This site on a putative quinol monooxygenase from Cyanophyceae poses a problem of mixed chemistry. Its helices set aromatic rings among charged side chains, beside a proline-rich loop and short stretches of strand. An antibody Fv must cover the greasy surface without stranding the charges. All structures and binding effects here are computed, not measured.

Target: MSQQSLFVFACITPKSEHFEDALSAVESIIERTRAEAGCQNFSLYQALDRSCFYLFEEWITQEALNTHYEKPYTKAIFEKYKTWLACPPEIRKMNAVKG

Starting Fv: VH: QVQLPESGPRLVKPSETLSLTCSVSGESITRGIYYWTWIRQHPGKGLEWIGNIEYEGDAKYSPSLKTRLTISIDTSKNQFYLRLNSATAADTAVYYCARLVDAFMILFFEEFEDDVWGQGTTVTVSS VL: DIVMTQSPLSLPVTPGEPASISCRSSQSLLLWGKYNFLDWYLQKPGQSPQLLIYLASKRASGVPDRFSGSGSGTYFTLKISRVEAEDVGVYYCMQNLETPYTFGQGTKVEIK

Predicted complex (target, then binder):
């Protein structure tokens, strides 16, 4: 039997006055997130026009992703996002087509 | 099954501290999508949220009680606590502990469990 | 603090008939133009409160489909399409957009 990672693509659209705050908050947790037992990839990108930023993530299981969402440092960001974001985060869960 | 029994003294003298324990059974208190919450209901009145705590110890309090209120958590005992200092007759109520789901976190989880409430314990503050 | 105001405060009902309860908030509960942070609870006689509706319109697990929630912003409605005897108790709306979370005064539903 084969194991398939869970991939996540997220698009985060801050209010313009909060773009740097929102981006820096995620940047500050990159190393801790990559150190989580189930994290295979956690990569942060910004749109060239700085209208939004993106995350590309890889987790060994859904449970590993759930554990990440429950981390205090992740929850702290989500709480701030209530006031920093212009719209809801867009989160897409994916499997590899060819692994 | 998750259960949240409340315990502590049911009679408290004025000026003393009202102390309650909520014991969480059936799951670990360390789930981060939940707020471990205290709510009270005065005799013949409606519900009043008084505060909550997350498992890492971050607590939030009702402003009307904040100066007298401490909510704390012990993850090793799977319990969280209410301390209300300088009790008065106005603090007489049924006290509930509850595991409430953060409605905002629902947006990120595909599955979550509903709220769980304790059965409530009546605390009377009188001489 | 966000003030929640329910109407009516007392609602005598006849089994089999519909019932409706309204809830108003002093501030909008709508986040991002999409999500309303408003829950409905039922407290049956002698019991702890139980969640009926979350995010204004979503039924909690195990809640019969005769219960429905609607509304947005500052005005919300809970409807029971056909009241049953087991539906008696006090209904509360609660906002959970910001602390302190606040409840309406309650609506006591009882059989005529």
């Amino acid at each position: 039997m084969s194991q398939q990672s869970l991939f996540v693509f997220a698009c985060i659209t801050p209010k313009s006055e909060h773009f740097e705050d929102a981006l820096s908050a995620v940047e500050s947790i990159i190393e801790r997130t990559r150190a989580e037992a189930g994290c295979q990839n956690f990569s942060l990108y910004q749109a060239l026009d700085r209208s939004c930023f993106y995350l590309f993530e890889e987790w060994i299981t859904q449970e590993a992703l759930n554990t990440h969402y429950e981390k205090p440092y992740t929850k702290a960001i989500f709480e701030k996002y209530k006031t920093w974001l212009a719209c809801p985060p867009e989160i897409r869960k994916m499997n590899a087509v060819k692994g | 099954q998750v259960q949240l029994p409340e315990s502590g003294p049911r009679l408290v003298k004025p000026s003393e501290t009202l102390s309650l324990t909520c014991s969480v059974s059936g799951e670990s208190i360390t789930r981060g999508i939940y707020y471990w919450t205290w709510i009270r209901q005065h005799p013949g009145k409606g519900l009043e949220w008084i505060g909550n705590i997350e498992y890492e110890g971050d607590a939030k309090y009702s402003p009307s009680l904040k100066t007298r209120l401490t909510i704390s958590i012990d993850t090793s005992k799977n319990q969280f606590y209410l301390r209300l200092n300088s009790a008065t007759a106005a603090d007489t109520a049924v006290y509930y502990c509850a595991r409430l789901v953060d409605a905002f976190m629902i947006l990120f989880f595909e599955e979550f469990e509903d709220d769980v409430w304790g059965q409530g314990t009546t605390v009377t503050v009188s001489s | 603090d966000i003030v929640m105001t329910q109407s009516p405060l007392s609602l005598p009902v006849t089994p089999g008939e519909p019932a409706s309860i309204s809830c108003r908030s002093s501030q909008s509960l709508l986040l991002w133009g999409k999500y309303n942070f408003l829950d409905w609870y039922l407290q049956k006689p002698g019991q702890s409160p139980q969640l009926l509706i979350y995010l204004a319109s979503k039924r909690a697990s195990g809640v019969p489909d005769r219960f429905s929630g609607s509304g947005s912003g500052t005005y919300f409605t809970l409807k029971i399409s056909r009241v049953e005897a087991e539906d008696v108790g006090v209904y509360y709306c609660m906002q959970n957009l910001e602390t302190p979370y606040t409840f309406g005064q309650g609506t006591k539903v009882e059989i005529k």

Numbering is sequential along each chain. Binder residues are marked heavy or light; all others are the target's. The starting design is the first running best.

## Variant 1

Problem: What happens with heavy Arg31 to Met and Gly32 to Ile in CDR-H1, plus heavy Glu54 to Val in CDR-H2?

Solution: The modelled interface deteriorates sharply. The salt bridges from heavy Arg31 to Glu70 and heavy Glu54 to Lys75 vanish, although heavy Ile32 keeps the backbone hydrogen bond to Lys75. Leaving those charges unpartnered may be the cost.

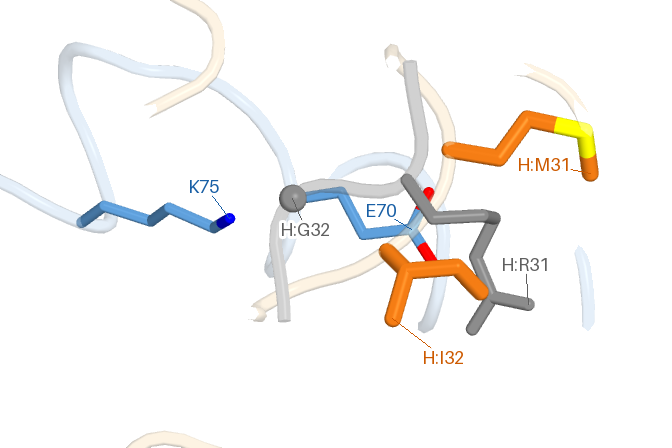
Heavy Arg31 to Met and Gly32 to Ile near Glu70 and Lys75, with old side chains gray, new ones orange and target residues blue. These views use one predicted model apiece and draw its polar contacts as dashes; the text follows the consensus of the predictions, so the two can differ.

## Variant 2

Problem: How does heavy Glu54 to Ser fare alongside heavy Phe104 to Met and Phe108 to Asn in CDR-H3?

Solution: It ranks lower. Heavy Ser54 forfeits the Lys75 salt bridge, while heavy Met104 retains its packing. Small, polar heavy Asn108 loses Pro89 and Ile91, a hydrophobic patch that a ring probably covers better.

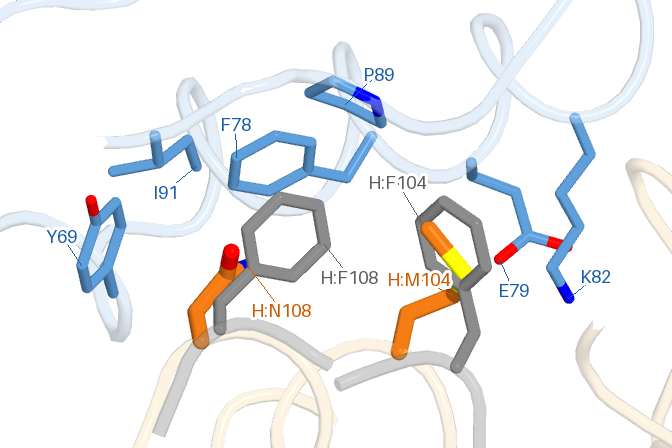
Heavy Phe108 to Asn and Phe104 to Met, with Tyr69, Phe78, Lys82, Pro89 and Ile91.

## Variant 3

Problem: Does heavy Glu111 to Asn, removing a CDR-H3 charge, matter?

Solution: Predicted affinity is essentially unchanged, and the swap is not kept. Neither side chain steadily touches the target.

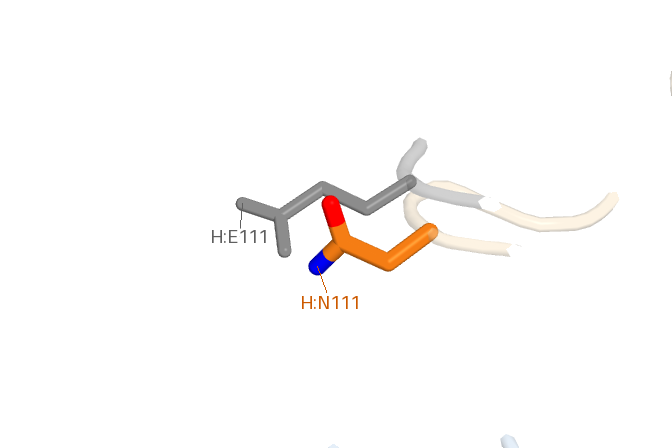
Heavy Glu111 to Asn, with no target residue close enough to draw.

## Variant 4

Problem: What about light Leu31 to Ala and Tyr35 to Thr in CDR-L1?

Solution: The pair is expected to hurt. Light position 31 only grazes Lys82 either way, but light Thr35 cannot replace the ring that rested on Pro88. The salt bridge from heavy Arg31 to Glu70 also goes, despite gains around Lys82.

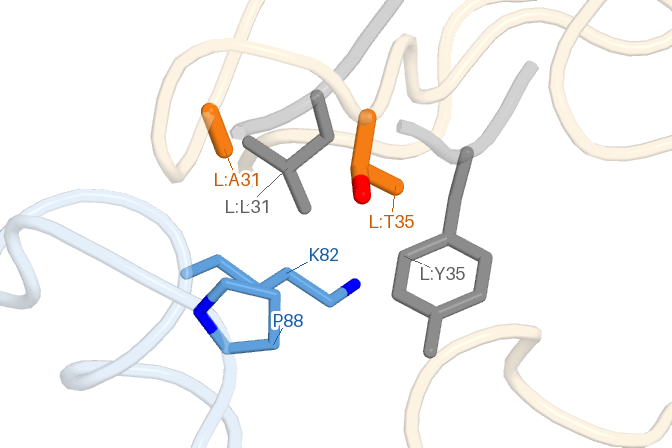
Light Leu31 to Ala and Tyr35 to Thr beside Lys82 and Pro88.

## Variant 5

Problem: What does light Trp32 to Val do in CDR-L1?

Solution: Predicted affinity decreases. The indole hydrogen-bonded to the Leu85 backbone and lay across Leu85, Cys87, Pro88 and Pro89. Valine reaches only Cys87 and Pro88 and has no side-chain donor, so hydrophobicity alone seems insufficient.

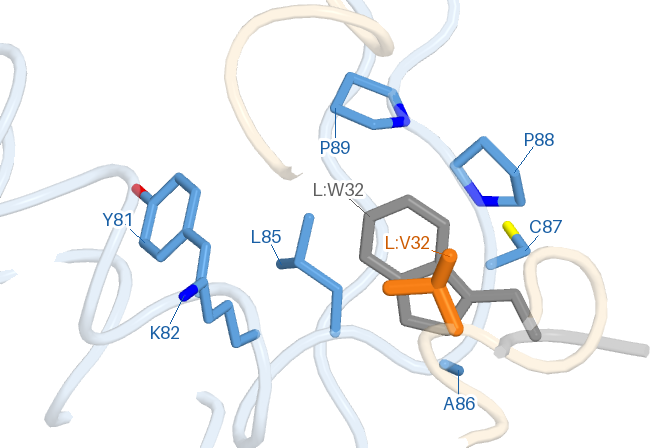
Light Trp32 to Val against the target loop from Leu85 to Pro89.

## Variant 6

Problem: How do heavy Tyr55 to Phe in CDR-H2 and light Trp32 to Arg fare together?

Solution: They rank far lower, and no reliable binding pose emerges. Heavy Tyr55 only brushed Glu70 and Pro72, so replacing the indole with a charge on a largely nonpolar loop is the likelier, though unproven, cause.

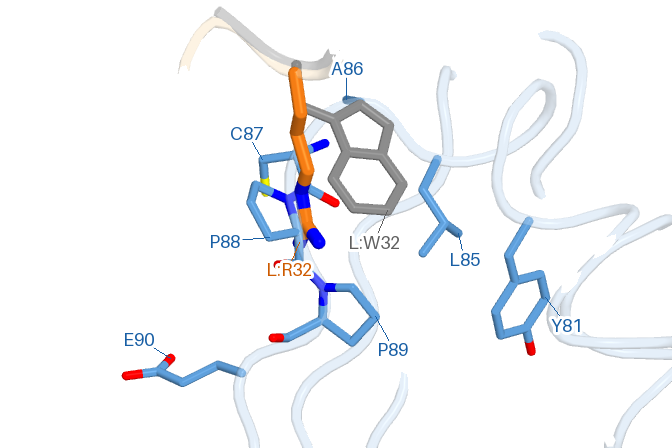
Light Trp32 to Arg, laid onto the earlier pose near Tyr81 and Leu85 to Glu90.

## Variant 7

Problem: What follows from heavy Ile33 to Phe, heavy Glu110 to Leu and light Trp32 to Asn?

Solution: The modelled interface deteriorates, and the pose shifts. Heavy Phe33 meets Lys75 and Phe78 instead of Glu70. Heavy Leu110 cannot form glutamate's salt bridge with Lys93, and light Asn32 retains only Cys87. Any of these could contribute.

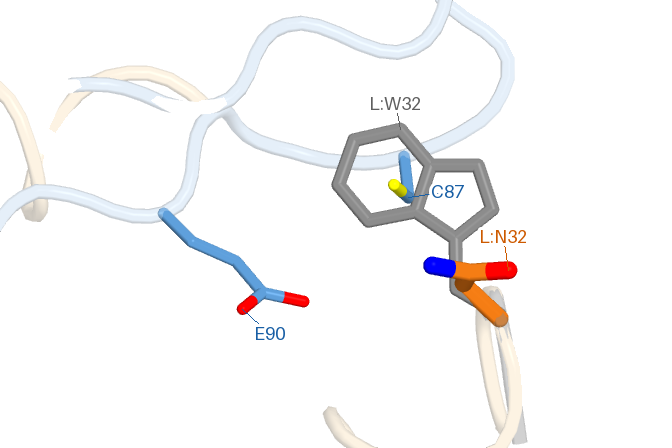
Light Trp32 to Asn near Cys87 and Glu90, with the old binder laid onto the new pose.

## Variant 8

Problem: What is the effect of heavy Thr30 to Pro in CDR-H1?

Solution: It ranks about level, so the running best stands. Neither residue makes lasting target contact. Light Trp32 switches its hydrogen bond from the Leu85 backbone to that of Tyr81, with no evident benefit.

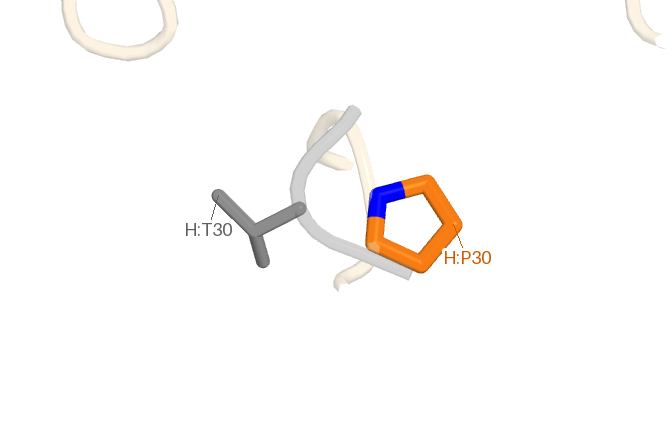
Heavy Thr30 to Pro, with the old binder laid onto the new pose and no target residue nearby.

## Variant 9

Problem: What does heavy Phe104 to Leu do?

Solution: Predicted affinity increases, and this becomes the running best. Leucine keeps the contacts with Phe78 and Lys82, so a ring appears unnecessary. Light Leu31 now meets Lys82, and light Trp32 packs against Tyr81 and bonds to its backbone. Similar shifts accompanied variant 8, so the gain may instead reflect leucine's fit.

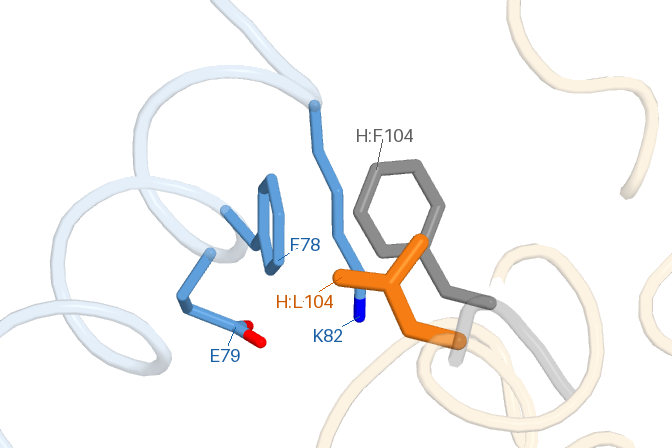
Heavy Phe104 to Leu beside Phe78, Glu79 and Lys82.

## Variant 10

Problem: Do heavy Tyr35 to Thr in CDR-H1 and heavy Asp114 to Ser in CDR-H3 make a difference?

Solution: They are expected to help, and both are carried forward. Heavy Tyr35 only skimmed Lys75, and heavy Thr35, Asp114 and Ser114 have no steady target partner. The contacts do not explain this gain.

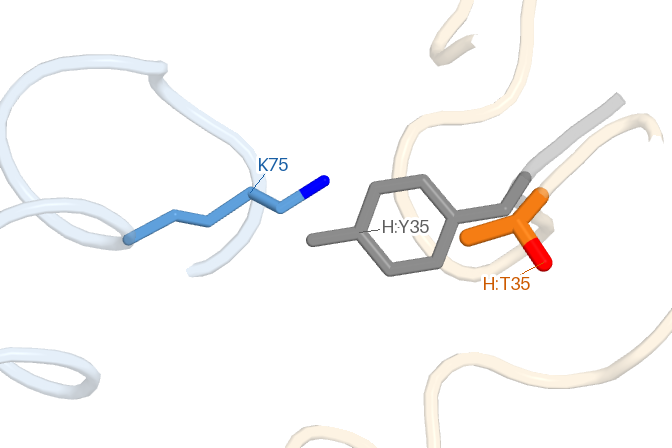
Heavy Tyr35 to Thr near Lys75.

## Variant 11

Problem: What comes of heavy Gly32 to Ser, heavy Glu110 to Asp and light Trp32 to Phe?

Solution: Predicted affinity decreases steeply, with no dependable pose. These conservative-looking swaps affect separate anchors: backbone bonds to Glu70 and Lys75, the Lys93 salt bridge, and the indole's hold on Tyr81 and the loop. Their effects cannot be separated.

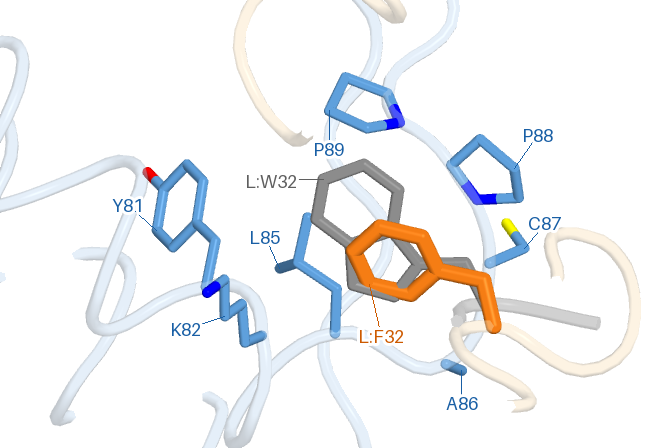
Light Trp32 to Phe, with Tyr81, Lys82 and Leu85 to Pro89.

## Variant 12

Problem: How do heavy Thr35 to Ile, Glu54 to Tyr and Phe109 to Val perform?

Solution: The modelled interface improves, giving a new running best. Heavy Tyr54 packs against Lys75 while heavy Glu56 takes over the salt bridge, plausibly satisfying both the lysine's hydrocarbon stem and its charge. Heavy Val109 keeps Asn66 and Tyr69 but loses Glu70, and heavy Glu110 gains a backbone hydrogen bond to Asn66. Heavy Ile35 has no steady contact. No single swap can claim the credit.

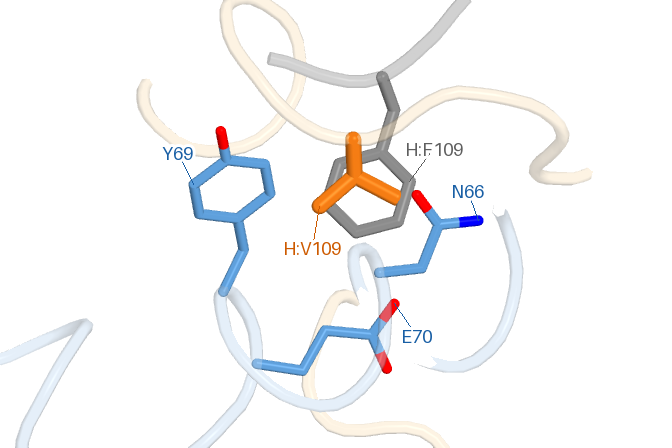
Heavy Phe109 to Val beside Asn66, Tyr69 and Glu70.

## Variant 13

Problem: What results from heavy Gly32 to Asn, heavy Glu110 to Asp and light Tyr35 to Arg?

Solution: The combination is expected to reduce affinity. Heavy Asn32 adds contacts with Glu70 but loses the backbone bond to Lys75. Heavy Asp110 gives up the Asn66 bond and Lys93 salt bridge, probably for lack of reach, and light Arg35 leaves Pro88.

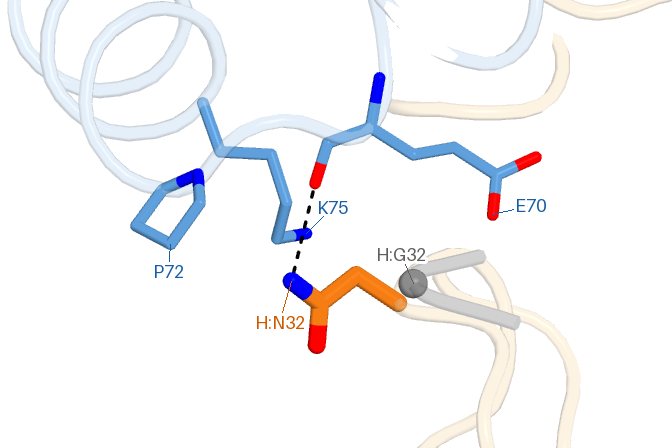
Heavy Gly32 to Asn near Glu70, Pro72 and Lys75.

## Variant 14

Problem: Where do heavy Glu56 to Gly, heavy Phe108 to Met and, in CDR-L3, light Leu97 to Met lead?

Solution: They rank much lower. Heavy Gly56 loses the Lys75 salt bridge and nearly all contact with Pro72, and heavy Met108 misses Pro89. Heavy Asp102 pairs with Lys75 instead, apparently without making up the loss. Light Met97 preserves the backbone bond to Lys82.

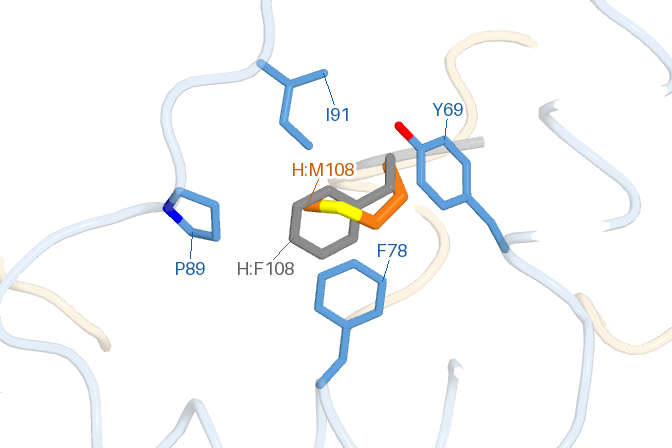
Heavy Phe108 to Met among Tyr69, Phe78, Pro89 and Ile91.

## Variant 15

Problem: What do heavy Ser28 to Thr in CDR-H1 and heavy Val101 to Ile and Met105 to Leu in CDR-H3 bring?

Solution: They are expected to enhance affinity, and all join the running best. Only heavy position 105 steadily touches the target: leucine keeps Lys75 and Phe78 and trades Tyr69 for Glu70. Its branched shape may suit the helical surface, though the other swaps could act indirectly.

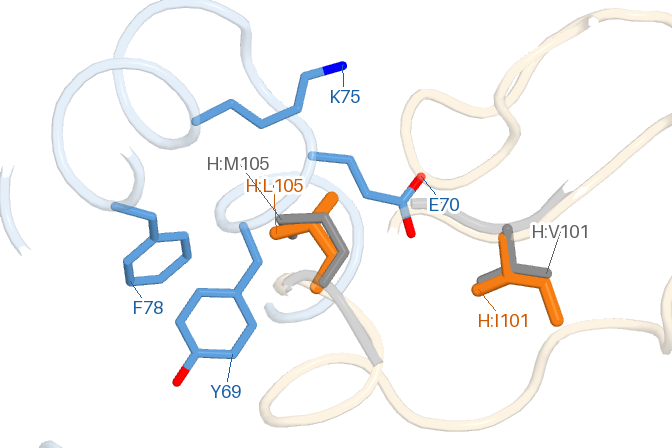
Heavy Met105 to Leu and Val101 to Ile, with Tyr69, Glu70, Lys75 and Phe78.

## Variant 16

Problem: How does light Trp32 to Phe fare alone?

Solution: Predicted affinity decreases. Phenylalanine still meets Tyr81, Leu85, Cys87 and Pro88, but loses Lys82, Pro89 and the hydrogen bond to the Tyr81 backbone. The indole's breadth and NH probably both matter.

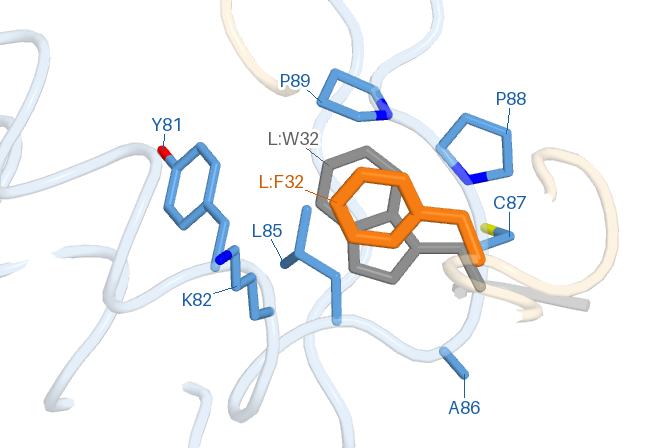
Light Trp32 to Phe against Tyr81, Lys82 and Leu85 to Pro89.

## What this target wants

Variant 15 is best overall, ranking far above the start with a confidently modelled interface. It carries heavy Thr28, Ile35, Tyr54, Ile101, Leu104, Leu105, Val109 and Ser114.

Final Fv: VH: QVQLPESGPRLVKPSETLSLTCSVSGETITRGIYIWTWIRQHPGKGLEWIGNIYYEGDAKYSPSLKTRLTISIDTSKNQFYLRLNSATAADTAVYYCARLIDALLILFVEEFESDVWGQGTTVTVSS VL: DIVMTQSPLSLPVTPGEPASISCRSSQSLLLWGKYNFLDWYLQKPGQSPQLLIYLASKRASGVPDRFSGSGSGTYFTLKISRVEAEDVGVYYCMQNLETPYTFGQGTKVEIK

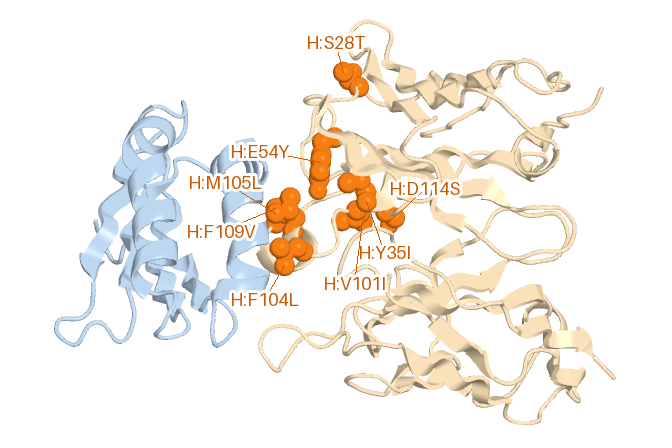
The final complex, with the target pale blue, the binder pale orange and side chains that differ from the start as orange spheres.

The predictions favor tryptophan at light 32, covering the target loop and donating a backbone hydrogen bond, and leucine at heavy 104, against Phe78 and Lys82. Single swaps support both.

Combined swaps suggest the rest. Rings suit light 35, on Pro88, and heavy 108, across Tyr69, Phe78, Pro89 and Ile91. Aliphatic side chains serve at heavy 105 and 109. Target charges appear to want partners: heavy Arg31 for Glu70, heavy Glu56 with Tyr54 for Lys75, and heavy Glu110 for Lys93. Heavy Gly32 supplies backbone bonds without needing a side chain.

The predictions argue against replacing light Trp32 and, less firmly, against removing the rings at light 35 and heavy 108, shortening heavy Glu110, or dropping a salt bridge without a substitute.